A glutamate, set between an isoleucine and a cysteine on an exposed strand, marks this binding site on the Tax1-binding protein 3 homolog of Caenorhabditis elegans.

The target: MTAYGHMPGEAIECLSIAVELHKQEVIDAHGQVTIRVGFKIGGGIDQDPTKAPFKYPDSGVYITNVESGSPADVAGLRKHDKILQVNGADFTMMTHDRAVKFIKQSKVLHMLVARADLPPVSLH

The starting minibinder, 93 residues long: GEGLIPRNISAFYEPGTSRYTITAEILNLDPGKDERVRVRLLVRNLSGKRLARRSARITYKKSKRPTSKPVRFEVELPGPPQPLINTVWAEPQ

Every structure here, and every verdict on binding, is computed rather than measured.

Binder residues Leu84, Asn86 and Val88 pair backbone to backbone with the target's Ser16, Cys14 and Ile12. The binder's Arg44 and Thr87 hold that glutamate, target Glu13, while its first strand reaches from target Gly9 to Gln85. Each variant is built on the incumbent, the best design so far. Residues are the binder's unless assigned to the target.

How should P81V+T87H+V88Y rank against the starting design? Far below it, in the prediction. No reliable pose emerges, so no single replacement can be blamed. Thr87 had hydrogen-bonded to target Glu13 and Val88 had paired with target Ile12, and bulky rings may fit that stretch poorly.

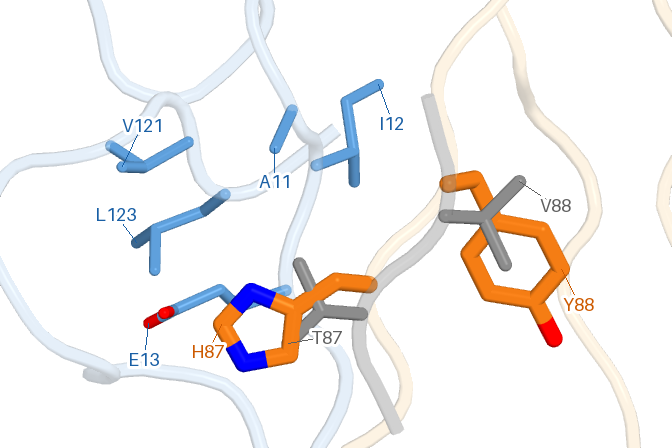
T87H and V88Y near target Ile12 and Glu13, with old side chains gray, new ones orange and target residues blue. Only one of the repeated predictions is pictured each time, with dashes for its possible hydrogen bonds; only those that persist from model to model count as bonds in the text.

Is L4Q+Y13A+T87N an upgrade or a downgrade? A large predicted downgrade, again without a trustworthy pose. All three original residues made hydrogen bonds: Leu4 and Tyr13 through their backbones to target Gly9 and Gln85, and Thr87 to target Glu13.

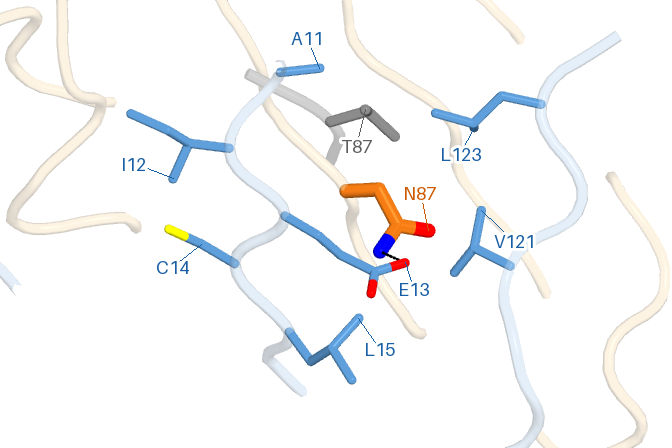
T87N beside target Ile12, Glu13 and Cys14.

Is W89K a help, a hindrance, or neither? A hindrance to modelled binding. Tryptophan rests against target Ala11 and Leu123, whereas lysine keeps only the alanine. Losing that nonpolar contact may explain the drop, despite new hydrogen bonds elsewhere.

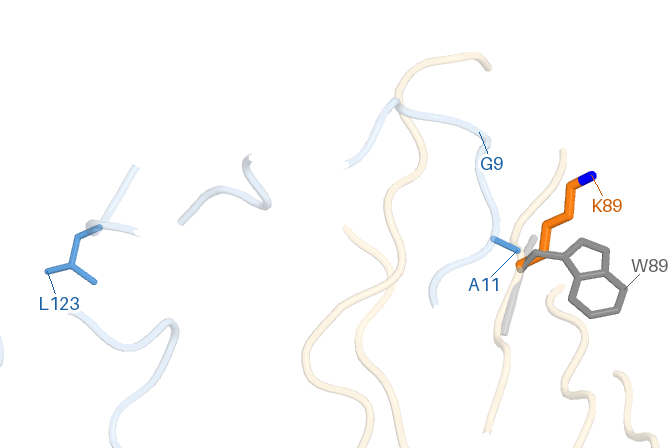
W89K with target Ala11 and Leu123.

Where does E2K+T59R+E74R rank? About level with the incumbent in predicted binding, so it is set aside. Position 2 only grazes target Pro8 and Gly9 with either charge, and positions 59 and 74 make no lasting contact.

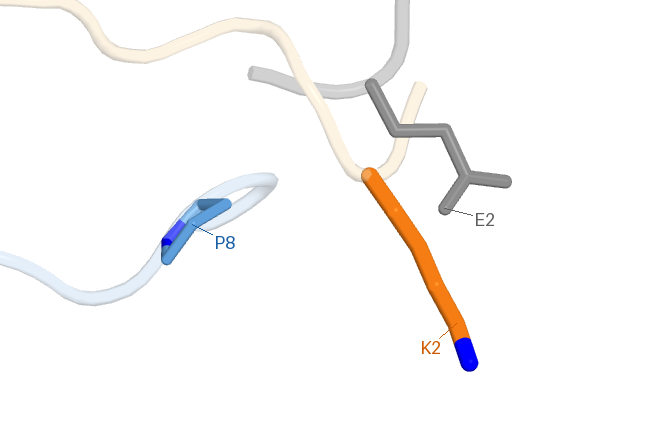
E2K near target Pro8.

Does L4R+N8S+S10R upgrade or downgrade the design? The prediction is a downgrade. Leu4 had paired with target Gly9, while Asn8 brushed target Ile12 and Ser10 target Leu84 and Thr92. The new pose is too uncertain to reveal a cause.

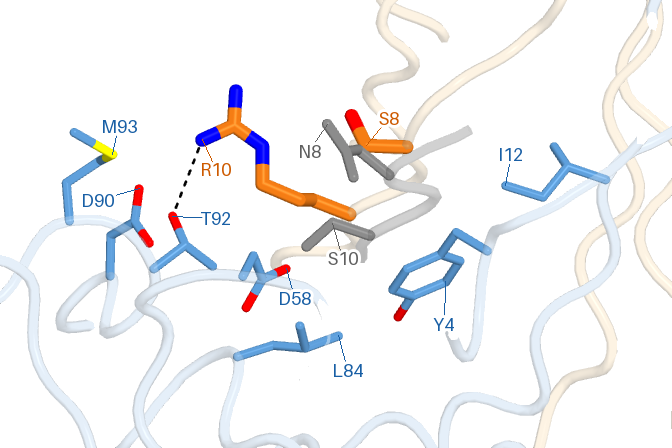
S10R and N8S near target Ile12, Leu84 and Thr92.

What is the verdict on A11P? A predicted help, and the new incumbent. Alanine in the first strand hardly reached the target, but proline nestles against target Cys14 and Leu84. Its ring plausibly fills a nonpolar patch that a methyl group left open.

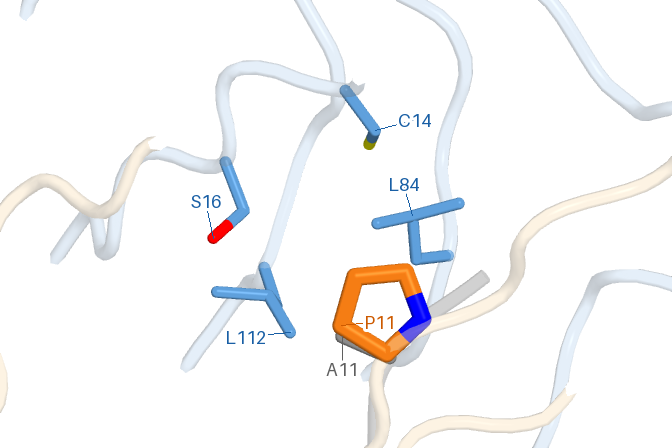
A11P among target Cys14, Ser16, Leu84 and Leu112.

How does R44N compare with this incumbent? Roughly level in the model, and it is not kept. Asparagine gives up the salt bridge to target Glu13, so that bridge seems dispensable here, though new contacts elsewhere may compensate.

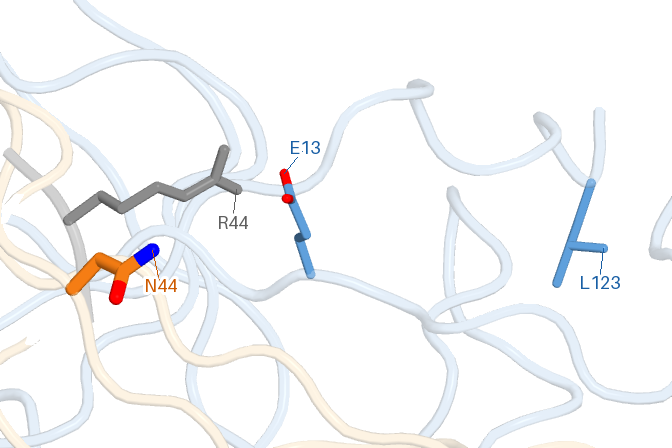
R44N with target Glu13 and Leu123.

Is I5Y+G48F+I85K a step up or down? Down, by prediction. Tyr5 adds target Met7 to an existing contact with target Pro8, Phe48 finds no steady partner, and Lys85 forms a salt bridge with target Glu13. Meanwhile Thr87 stops packing against that glutamate, and Phe12 and Pro15 lose contacts, which may outweigh the gains.

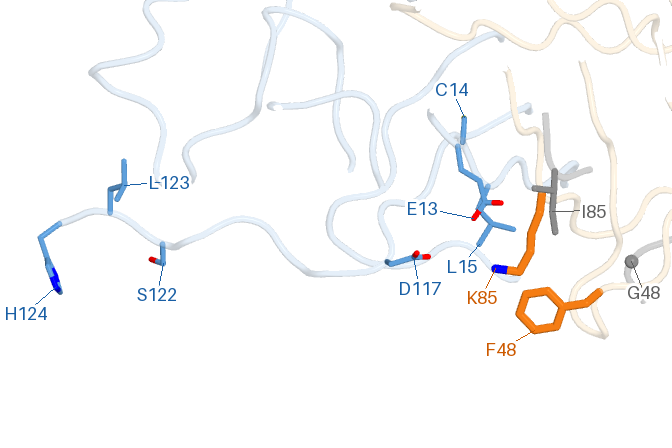
I85K and G48F with target Glu13, Leu15 and Leu123.

Does L84T help or hinder? It hinders predicted binding. The backbone bond to target Ser16 survives, but the binder shifts, taking Pro11 off target Leu84 and Phe12 off target Gln85. Leucine may help seat the strand in a way that smaller, polar threonine cannot.

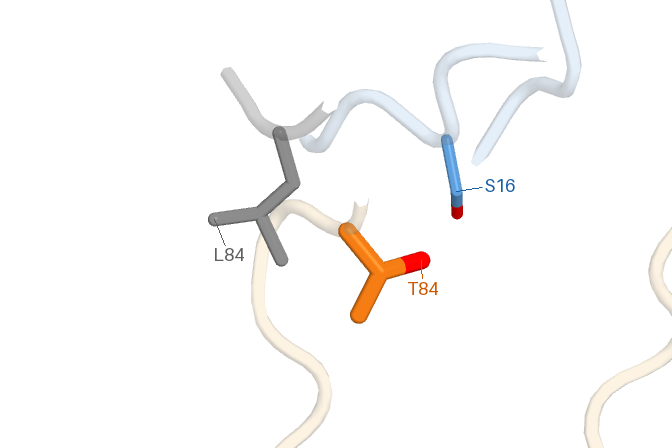
L84T opposite target Ser16.

Where should S10I+N86D+W89K be placed? Above the incumbent in the prediction, so all three carry forward. Ile10 packs against target Thr92, which serine only skimmed, and Asp86 keeps the backbone pairing with target Cys14. Lys89, unfavorable alone earlier, retains target Ala11, by now tryptophan's only packing partner. The added nonpolar contact at position 10 could explain the gain, but no variant isolates it.

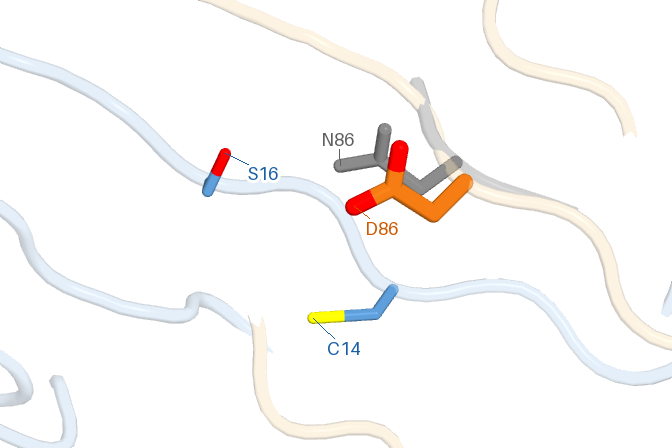
N86D beside target Cys14 and Ser16.

Upgrade or downgrade for I9L? Neither: a sideways move in the model, so isoleucine stays. Leucine still covers target Ile12 and Cys14, though not target Glu13, suggesting that either hydrophobic shape serves.

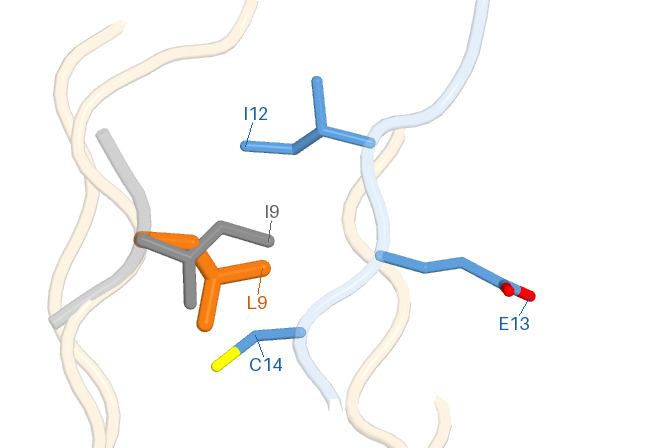
I9L against target Ile12, Glu13 and Cys14.

Is E2A+P6I+Y13L a help or a hindrance? A help to computed binding, and it becomes the incumbent. Ala2 lightly touches target Pro8. Leu13 keeps the backbone bond to target Gln85 but loses tyrosine's packing against target Leu112. Ile6 still covers target Ile12 and adds a backbone hydrogen bond to target His6. Replacing proline frees a backbone NH, which may contribute, although the credit belongs to the set.

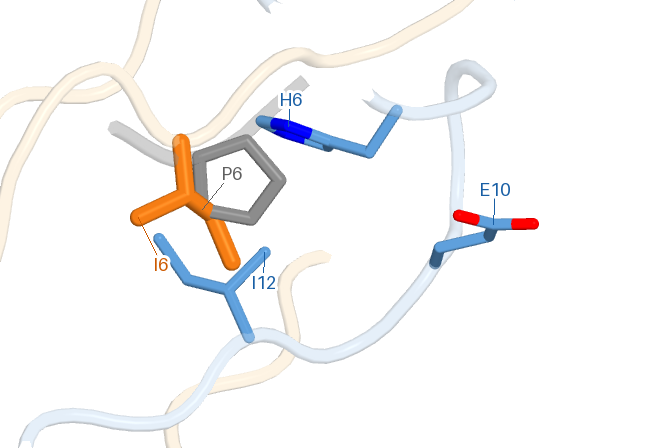
P6I with target His6, Glu10 and Ile12.

How should F12K+L13R+L27K be ranked? Far below the incumbent, as modelled. Lys12 trades packing against target Gln85 for a salt bridge with target Asp90, Arg13 keeps its backbone bond, and Lys27 loses leucine's contact with target Tyr4. These charges appear to be poor substitutes for nonpolar surface.

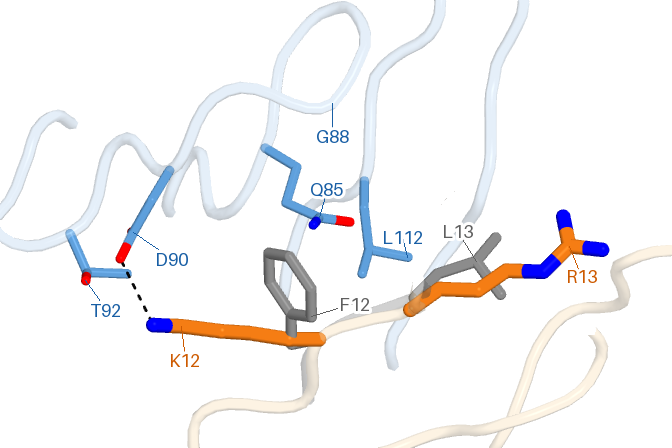
F12K and L13R near target Gln85, Asp90 and Leu112.

Is F12K alone an upgrade or a downgrade? A predicted downgrade, though smaller than the triple's. The same trade occurs, suggesting that a ring lying against target Gln85 is worth more than a salt bridge to target Asp90.

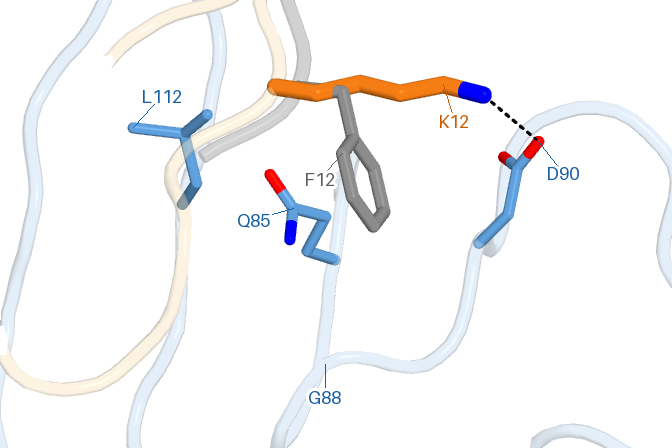
F12K with target Gln85, Gly88 and Asp90.

And the verdict on I6R+R7L+L13R? A major hindrance, by prediction. Ile6 had engaged target His6 and Ile12, Arg7 had grazed target Tyr4, and Leu13 had bonded to target Gln85. Arginine may suit the two nonpolar positions badly, but there is no dependable pose to check.

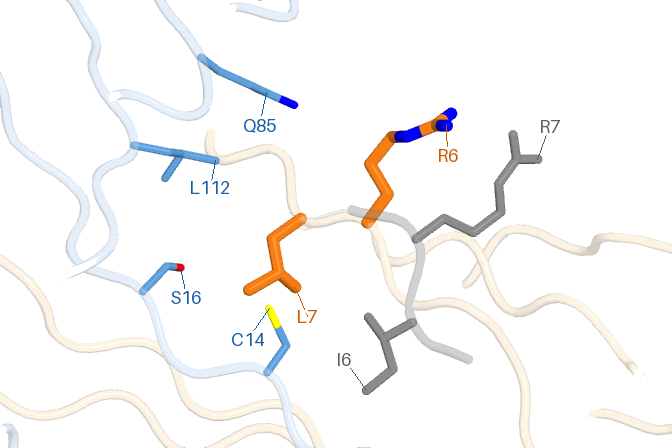
R7L and I6R, with the old binder laid onto the new pose, near target Cys14, Ser16, Gln85 and Leu112.

Where does I10S+L27V+L84R stand? Below the incumbent in expected binding. Arg84 keeps the backbone pairing and adds a hydrogen bond to target Ser16, but the smaller Ser10 and Val27 lose touch with target Thr92 and Tyr4. The extra bond apparently cannot repay the loss of nonpolar bulk.

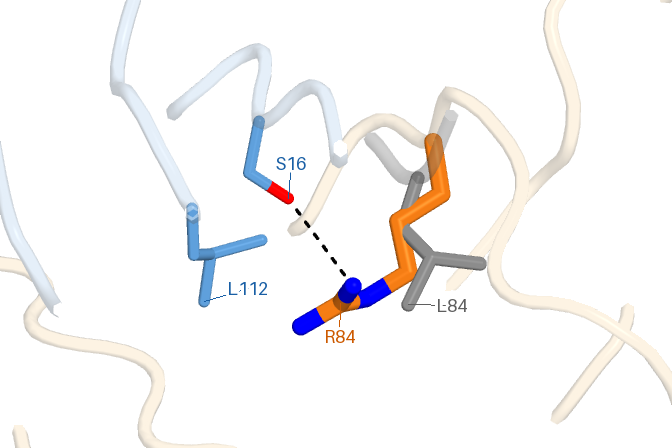
L84R near target Ser16 and Leu112.

Would L4K+F12N+R44H be a step up or down? A long step down in the model. Lys4 preserves the backbone bond to target Gly9, and Asn12 hydrogen-bonds to target Gln85 instead of packing against it. His44 leaves target Glu13 for target Leu123 and His124. Losing the Phe12 ring probably contributes, given the F12K result.

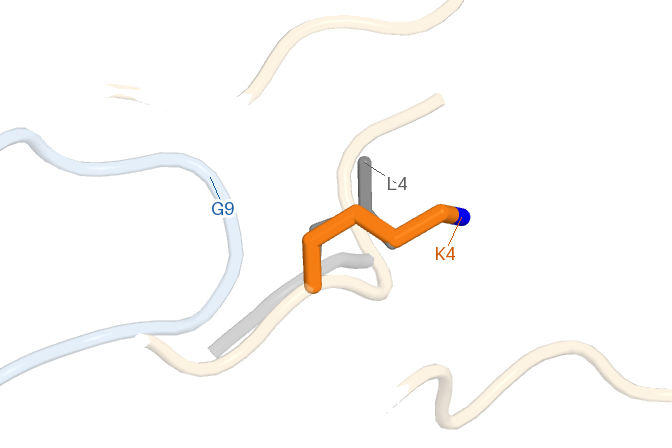
L4K beside target Gly9.

Does L27K+L29Y+D86R help, hinder, or do neither? It greatly hinders predicted binding. Tyr29 reaches target Met1 and Thr2, and Arg86 adds contacts with target Cys14 and Ser16. However, both position 27 and Ile5 let go of target Tyr4, and the backbone bonds to target Gly9 and His6 vanish. The loosened hold on that target loop may be the cost.

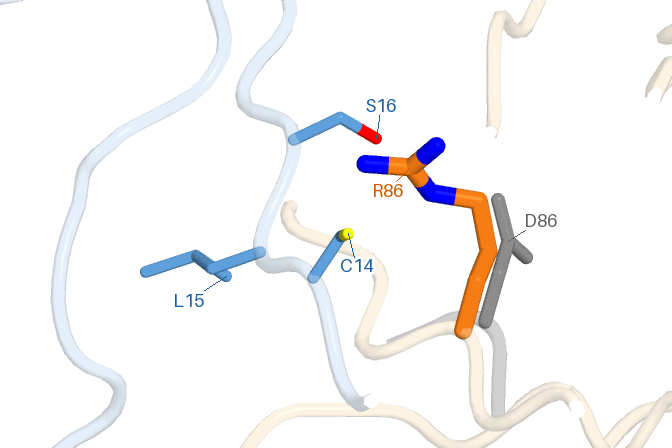
D86R with target Cys14, Leu15 and Ser16.

The best design overall carries E2A+P6I+S10I+A11P+Y13L+N86D+W89K. It is predicted to bind far better than the start, with a confidently modelled interface.

Its sequence: GAGLIIRNIIPFLEPGTSRYTITAEILNLDPGKDERVRVRLLVRNLSGKRLARRSARITYKKSKRPTSKPVRFEVELPGPPQPLIDTVKAEPQ

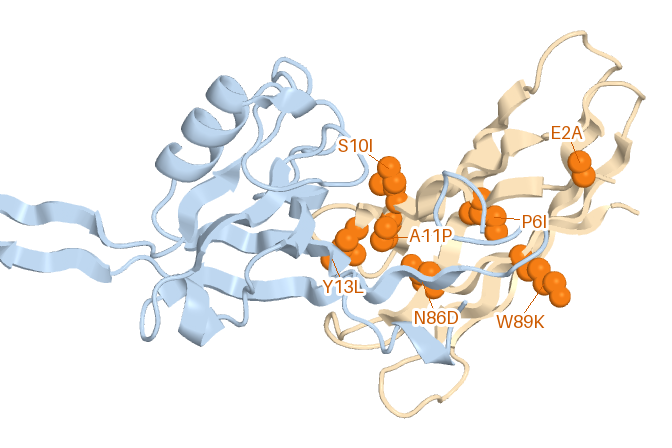
The final complex, with the target pale blue, the binder pale orange and side chains that differ from the start as orange spheres.

For this target, the predictions favor strand pairing backed by nonpolar packing. Binder positions 84, 86 and 88 pair with target Ser16, Cys14 and Ile12, with leucine preferred at 84 and Thr87 bonding to target Glu13. The first strand does best with hydrophobic side chains: isoleucine at 6 and 10, isoleucine or leucine at 9, proline at 11 against target Cys14 and Leu84, and phenylalanine at 12 over target Gln85. Ile5 and Leu27 cover target Tyr4. Pro11, Phe12 and Leu84 have the clearest support, since each was tested alone.

The predictions disfavor trading that packing for salt bridges or side-chain hydrogen bonds. They also caution against positive charges at 4, 6, 13 and 27 and bulky rings at 87 and 88, although those replacements were only tried in combination.